The binder covers a surface of helices and adjoining loops on a DUF3606 domain-containing protein from Clostridium, where acidic side chains lie beside hydrophobic ones and several asparagines. It is an antibody Fv, numbered sequentially along each chain, VH and VL. Every structure and outcome here comes from computation rather than experiment.

The target: MLGFKFKRKTGNKTYKAPLNYSIINLDEDDEINWWCKELSCTEEELIDAVNKVGNSTNRVKEYFGEN

The starting design: VH: QVQLVQSGAEVKKPGSSVKVSCKASGGSLSSSRVSWVRQAPGQGLEWMGWILVRRGYPNYAQKFQGRVIITADESSNTAYMELNSLKSEDTAVYYCAKPDLDRFRNEGGLGQIPLDIWGQGTMVTVSS VL: DIVLTQTPLSLPVSLGDQASISCRSSQSLVDDGGNISLHWYLQKPGQSPKLLIYKASNRFSGVPDRFSGSGSGTDFTLKISRVEAEDLGVYFCSQSQGYISVTFGAGTKLELK

The predicted pose of the binder on its target:
Amino acid sequence: MLGFKFKRKTGNKTYKAPLNYSIINLDEDDEINWWCKELSCTEEELIDAVNKVGNSTNRVKEYFGEN
Amino acid sequence: QVQLVQSGAEVKKPGSSVKVSCKASGGSLSSSRVSWVRQAPGQGLEWMGWILVRRGYPNYAQKFQGRVIITADESSNTAYMELNSLKSEDTAVYYCAKPDLDRFRNEGGLGQIPLDIWGQGTMVTVSS
Amino acid sequence: DIVLTQTPLSLPVSLGDQASISCRSSQSLVDDGGNISLHWYLQKPGQSPKLLIYKASNRFSGVPDRFSGSGSGTDFTLKISRVEAEDLGVYFCSQSQGYISVTFGAGTKLELK
Repeated sequence: MLGFKFKRKTGNKTYKAPLNYSIINLDEDDEINWWCKELSCTEEELIDAVNKVGNSTNRVKEYFGEN
Repeated sequence: QVQLVQSGAEVKKPGSSVKVSCKASGGSLSSSRVSWVRQAPGQGLEWMGWILVRRGYPNYAQKFQGRVIITADESSNTAYMELNSLKSEDTAVYYCAKPDLDRFRNEGGLGQIPLDIWGQGTMVTVSS
Repeated sequence: DIVLTQTPLSLPVSLGDQASISCRSSQSLVDDGGNISLHWYLQKPGQSPKLLIYKASNRFSGVPDRFSGSGSGTDFTLKISRVEAEDLGVYFCSQSQGYISVTFGAGTKLELK
């Protein structure tokens, strides 16, 4: 019982991982996108968090209640 | 190298607004964070806020929250700072400034990089 | 906000003197990645600020080696080994930690005796 699977077009970009996981770099588009995926947030939510608590990954996670 | 050229000097009355432009040449603002910094005569430097140009998200210094509007137009490669409800103590030179991200890209923690590209400044005089 | 306190506010010198300028921060300027967000600028009359030292100790391109920066945490120092006439002006320390804000010290005026 073998059927052909249609290949699905993969539409998602692979974002380059952060150079340093302890901080969030708002100056690199791939890092913004990577962190939004990792933290399950929008870019507006991520940028608002960083503007309020700084670029520390731990502080941003605490801001979102993920610590 | 990117250069920032600002709009010319302005004389304003109290209660009015001013909008200063900052046009980049020799490179794009699209990947850049642009800050606005002012300096009253004989005084130090005072940061007003910044904007992530591509994303359109500003961040304002608490002192200016509610009076300053920082915007950018990617298509014209220009950032703007508007200051409302002007008072005589708003008389200052207003600078736009940005990091050179190509210069600092591999420094890690890019949010710690300096403002190494500065516009020439725009004198705004607020007087009756 | 992070407060930067510069001392002295005025530093009279003779040409050839060594000069030393202090900047103290109300909070540590070392981020979770180990980066130091303290920078030094020189502003000459009628000019925009120019970067001298970034991340506490790195000389920016074209800055003479008579300029050096040191420090970590909350205490930072800029030194000029032999002051030249072109070094006169106002020196600012600045912090840019974490995208929350940028702040500047009040400035140190390096001037001839």

Each round alters the working design, the best so far, and is judged against it.

## Round 1: VH R33I

VH Arg33, in CDR-H1, forms a salt bridge with target Asp27. What happens with R33I?

Computed binding goes down, and the complex can no longer be modelled reliably. Isoleucine has no charge to offer the aspartate, which probably explains the loss. Arg33 stays.

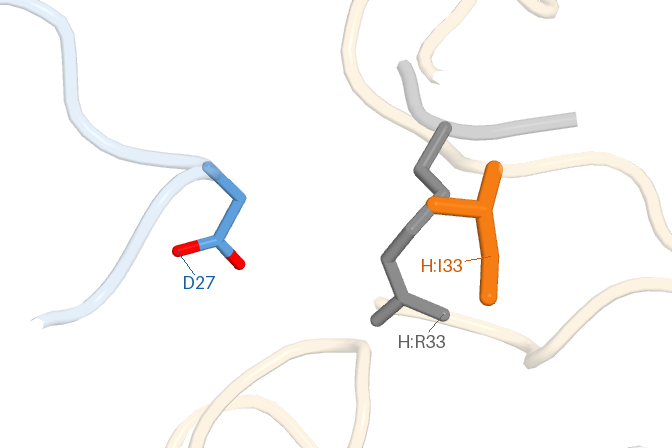
VH R33I near target Asp27, with the old side chain gray, the new one orange and target residues blue. Throughout, dashed lines are the polar contacts of just the one model drawn; the description keeps to bonds found in a majority of the models.

## Round 2: VL G33L

VL Gly33, in CDR-L1, only grazes target Asn20, Ser22 and Ile23. What does G33L do?

It is predicted to be neutral. Leucine rests against target Ile23, but this peripheral contact seems worth little, and glycine remains.

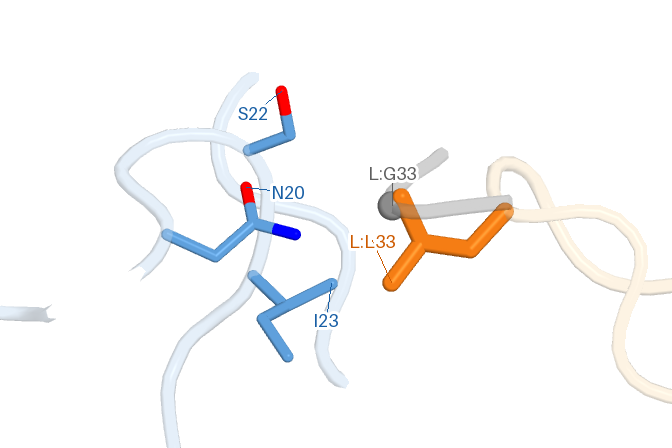
VL G33L with target Asn20, Ser22 and Ile23.

## Round 3: VH R33Y

Back at the salt bridge between VH Arg33 and target Asp27, how does R33Y fare?

It is predicted to be harmful, and the binder's placement becomes uncertain. Tyrosine can donate a hydrogen bond but, like isoleucine, is uncharged, suggesting that the positive charge matters. Arg33 is retained.

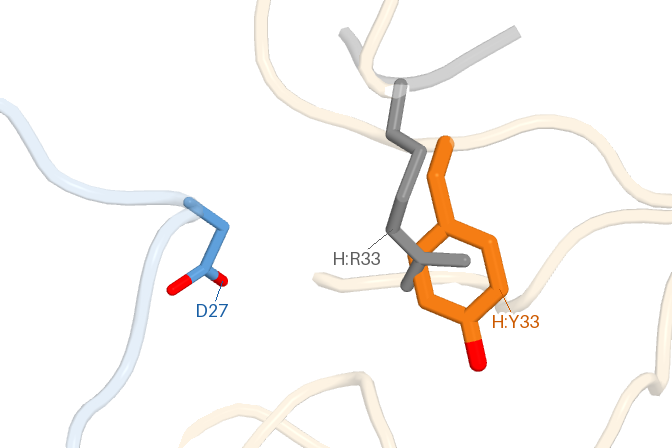
VH R33Y beside target Asp27.

## Round 4: VH Y57M

VH Tyr57, in CDR-H2, lies against target Glu43, Glu44 and Ile47 and hydrogen-bonds to Glu43. What follows from Y57M?

Computed binding holds about level. Methionine still meets target Glu44 and Ile47, so the ring and its hydrogen bond appear dispensable. With nothing gained, tyrosine stays.

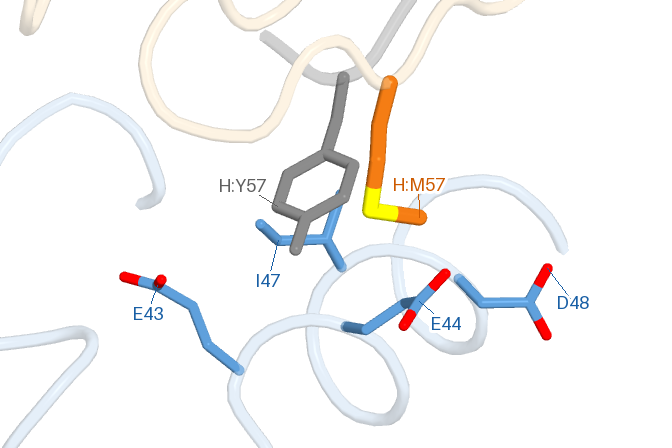
VH Y57M with target Glu43, Glu44, Ile47 and Asp48.

## Round 5: VH L52P and L110I

VH Leu52, in CDR-H2, contacts target Leu26 and Ile47, while VH Leu110, in CDR-H3, leans on target Asp27. What do L52P and L110I do together?

The pair is predicted to be deleterious and yields no dependable model of the complex. Proline may distort CDR-H2, or isoleucine's branching may fit poorly, but their effects cannot be separated. Neither is kept.

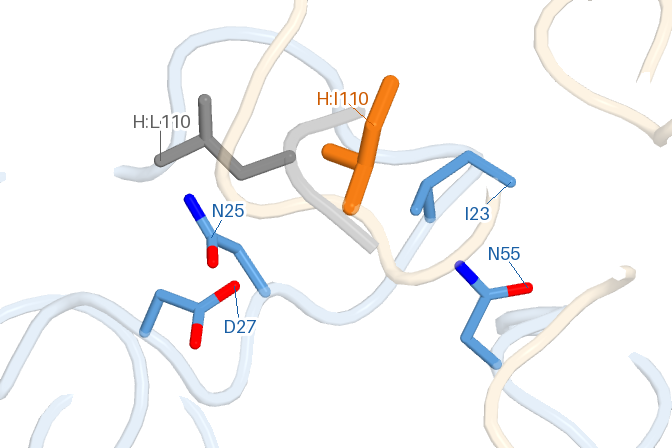
VH L110I with target Ile23, Asn25, Asp27 and Asn55.

## Round 6: VH L110G

What if L110G alone removes the VH leucine side chain that touches target Asp27?

Computed binding goes up, and L110G enters the working design. Glycine just brushes target Asn25 and Asn55, while VL Tyr99 gains a hydrogen bond to the backbone of target Asp27. Removing a greasy group beside a carboxylate may let the neighbouring residues settle better.

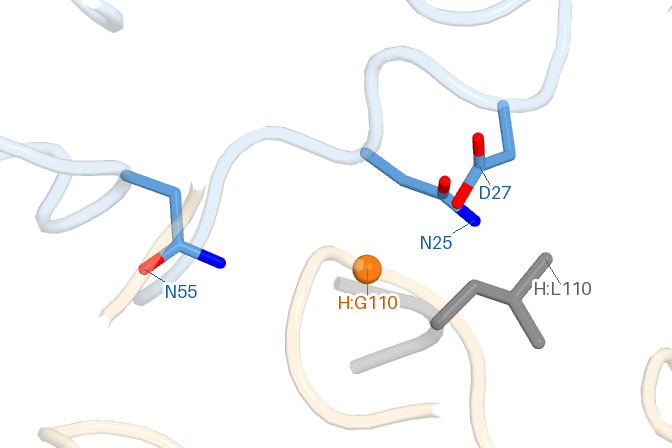
VH L110G with target Asn25, Asp27 and Asn55.

## Round 7: VL Y99R

VL Tyr99, in CDR-L3, packs against target Leu26, Asp27, Val50 and Asn55, hydrogen-bonding to Asn25, Asp27 and the backbones of Leu26 and Asp27. How does Y99R compare?

It is predicted to be severely deleterious, with no trustworthy binding arrangement. Despite the nearby aspartate, a flexible, charged chain probably cannot replace a flat ring against leucine and valine. The replacement is dropped.

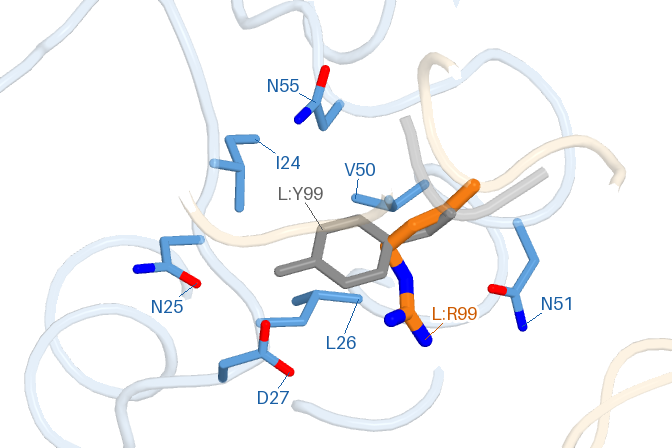
VL Y99R among target Ile24, Asn25, Leu26, Asp27, Val50, Asn51 and Asn55.

## Round 8: VH L52F and VL D32F

VH Leu52 now rests on target Ile47, and VL Asp32, in CDR-L1, hydrogen-bonds to target Ser56. What comes of VH L52F with VL D32F?

Computed binding falls, so both are discarded. VH Phe52 only skims target Asp29 and Ile32, while VL Phe32 lies against target Ser56 and Arg59 without the hydrogen bond. Either lost interaction could be responsible.

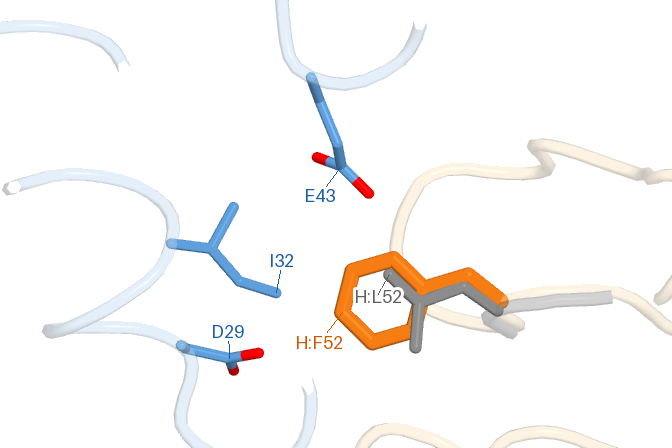
VH L52F with target Asp29, Ile32 and Glu43, the old binder laid onto the new pose.

## Round 9: VH Y57A

VH Tyr57 currently covers target Glu44 and Ile47. What is the effect of trimming it with Y57A?

It is predicted to be harmless, though it is not adopted. Alanine scarcely reaches target Ile47, and VH Arg54 stops packing against target Asp29. As with methionine, the tolerance suggests that this position contributes little.

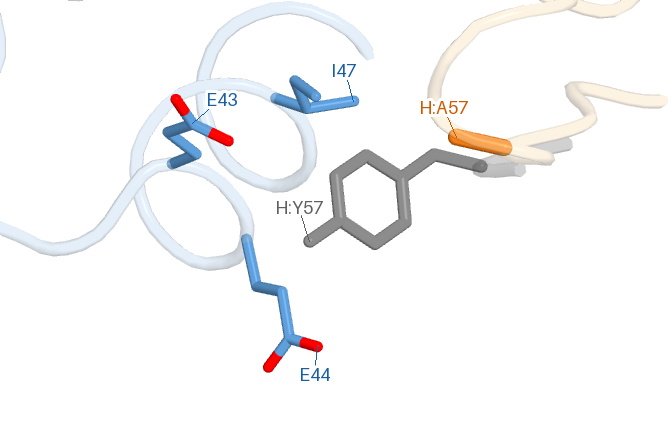
VH Y57A with target Glu43, Glu44 and Ile47.

## Round 10: VH Q112M

VH Gln112, in CDR-H3, makes only glancing contact with target Asn55. How does Q112M play out?

The replacement is predicted to be beneficial and is carried forward. Methionine touches target Asn55 just as lightly, so the contacts do not explain the gain.

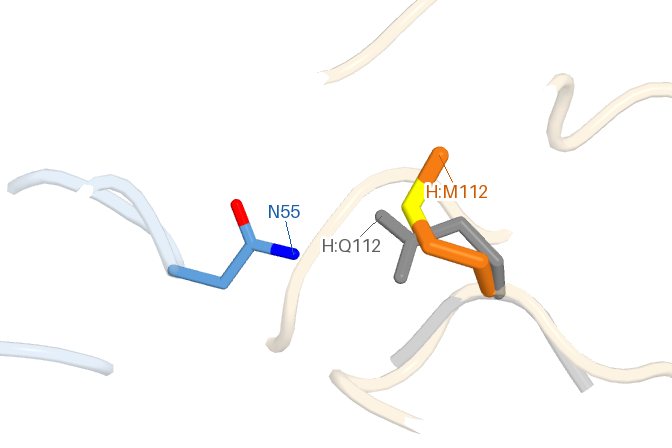
VH Q112M near target Asn55.

## Round 11: VL D31E and G33D

In CDR-L1, VL Asp31 hydrogen-bonds to target Asn55, and VL Gly33 grazes target Asn20, Ser22 and Ile23. What happens with D31E and G33D combined?

They are predicted to be harmful and are set aside. VL Glu31 hardly reaches target Asn55, VL Asp33 presses on target Ile23, and VH Gly110 loses a backbone hydrogen bond to Asn55. Disturbed bonding around that asparagine, or a charge beside isoleucine, could account for the drop.

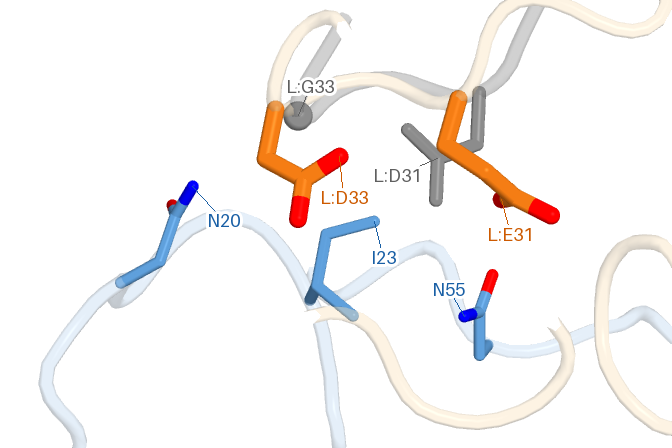
VL G33D and D31E with target Asn20, Ile23 and Asn55.

## Round 12: VH L101V

VH Leu101, in CDR-H3, sits against target Asp27. What does the shorter side chain of L101V bring?

Computed binding is essentially unchanged, and leucine stays. Valine only brushes target Asp27 and Glu28. VH Ile113 picks up contact with Asp27 and VH Arg55 bonds to target Asn33 and the Asp29 backbone, while VH Trp50 leaves target Asn51. These shifts may cancel out.

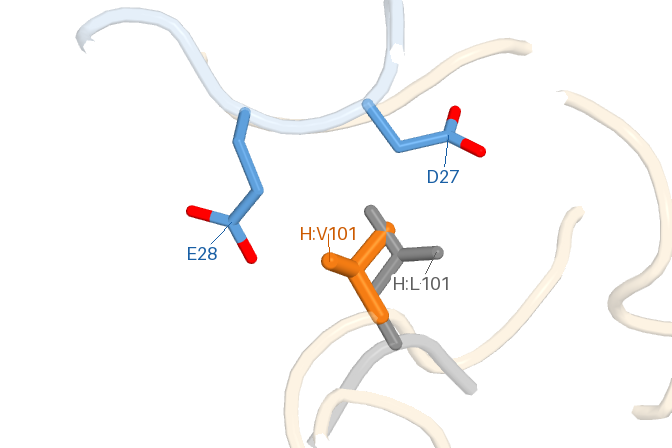
VH L101V with target Asp27 and Glu28.

## Round 13: VL Y99F

VL Tyr99 hydrogen-bonds to target Asn25, Asp27 and the Leu26 backbone, and packs against Leu26, Asp27, Val50 and Asn55. What happens when Y99F removes its hydroxyl?

The change is predicted to be helpful and joins the working design. Phenylalanine loses the hydrogen bonds but keeps the packing and extends it to target Asn25. VH Arg55 also gains bonds to target Asn33 and the Asp29 backbone. The ring seems to be what counts; the hydroxyl's bonds may not repay the cost of shedding water.

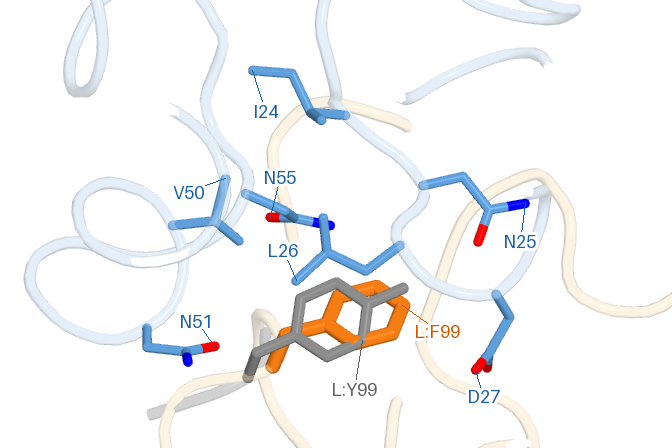
VL Y99F among target Ile24, Asn25, Leu26, Asp27, Val50, Asn51 and Asn55.

## Round 14: VH G109L and VL G98A

VH Gly109, in CDR-H3, lightly touches target Ile23, and VL Gly98, in CDR-L3, shares a backbone-to-backbone hydrogen bond with target Asn55. Where do VH G109L and VL G98A lead?

Computed binding drops sharply, and both glycines stay. VH Leu109 finds no lasting target contact, while VL Ala98 sits against target Gly54 and Asn55 without the backbone bond. The methyl may obstruct that close approach, though the leucine could equally disturb CDR-H3.

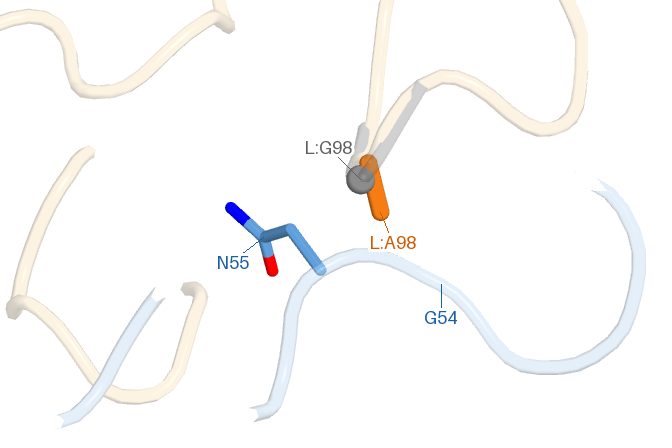
VL G98A with target Gly54 and Asn55.

## Round 15: VH R55Y and G108P

VH Arg55, in CDR-H2, forms salt bridges with target Asp29 and Glu43, hydrogen-bonds to Asn33 and the Asp29 backbone, and lies along Ile32, Glu43 and Ile47. VH Gly108, in CDR-H3, has no consistent target contact. What do R55Y and G108P deliver?

Together they are predicted to be beneficial, and both are kept. VH Tyr55 preserves the packing and hydrogen-bonds to target Asp29. VH Tyr57 leaves target Glu43 to pack against and hydrogen-bond with Asp48. VH Pro108 still makes no sustained contact. The ring may suit the two isoleucines, or proline may stiffen its loop; neither can be credited alone.

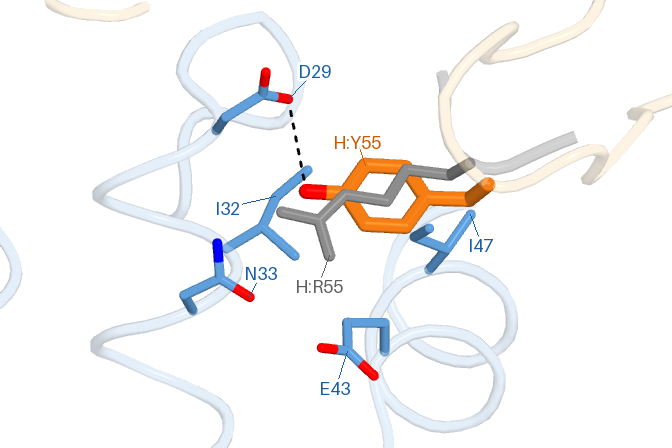
VH R55Y with target Asp29, Ile32, Asn33, Glu43 and Ile47.

## Round 16: VL F99I

VL Phe99 nestles against target Asn25, Leu26, Asp27 and Val50. How does F99I fare there?

It is predicted to be strongly harmful, so phenylalanine remains. Isoleucine touches target Leu26, Val50 and Asn55 but misses Asn25 and Asp27. VH Ile113 loses its backbone hydrogen bond to target Asp27, and VL Asp31 lets go of Asn55. Hydrophobicity alone seems insufficient without the ring's reach and flat shape.

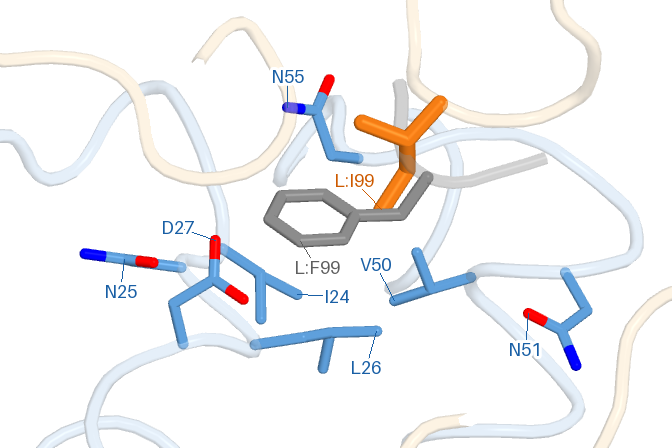
VL F99I among target Ile24, Asn25, Leu26, Asp27, Val50, Asn51 and Asn55.

## What the target wants

The best design comes from round 15 and carries VH R55Y, G108P, L110G and Q112M with VL Y99F. Its interface is modelled with confidence, and its predicted binding is far better than at the start.

The final design: VH: QVQLVQSGAEVKKPGSSVKVSCKASGGSLSSSRVSWVRQAPGQGLEWMGWILVRYGYPNYAQKFQGRVIITADESSNTAYMELNSLKSEDTAVYYCAKPDLDRFRNEPGGGMIPLDIWGQGTMVTVSS VL: DIVLTQTPLSLPVSLGDQASISCRSSQSLVDDGGNISLHWYLQKPGQSPKLLIYKASNRFSGVPDRFSGSGSGTDFTLKISRVEAEDLGVYFCSQSQGFISVTFGAGTKLELK

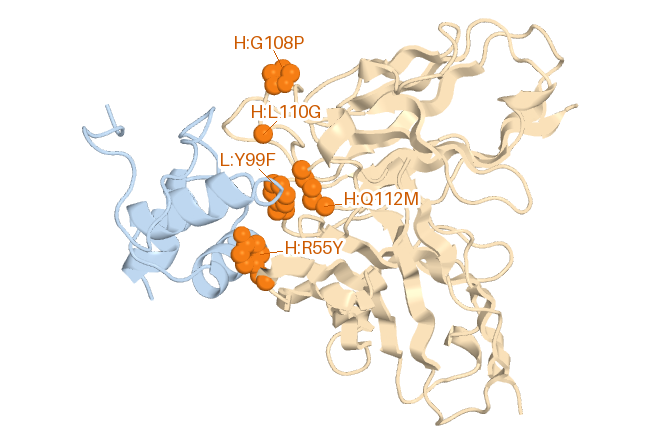
The whole final complex, target pale blue and binder pale orange, with side chains that differ from the start as orange spheres.

The predictions favor an aromatic ring at VL 99, preferably phenylalanine, against the target's Asn25 to Asp27 stretch and Val50. They also favor arginine at VH 33 to pair with target Asp27. At VH 110 glycine does better than leucine, and at VH 112 methionine does better than glutamine, the latter for reasons unseen.

Over target Ile32 and Ile47, the favored design uses VH Leu52 and Tyr55, the tyrosine tested only alongside VH Pro108, while VH Arg54 pairs with target Asp29. Target Asn55 and Ser56 take hydrogen bonds from VL Asp31, Gly98 and Asp32. These three and VH Leu52 seem worth preserving, although each was replaced only as part of a pair. VH 57, VH 101 and VL 33 tolerate the single replacements tried.

Above all, the predictions argue against removing the charge at VH 33, putting arginine or isoleucine at VL 99, and enlarging both glycines at VL 98 and VH 109.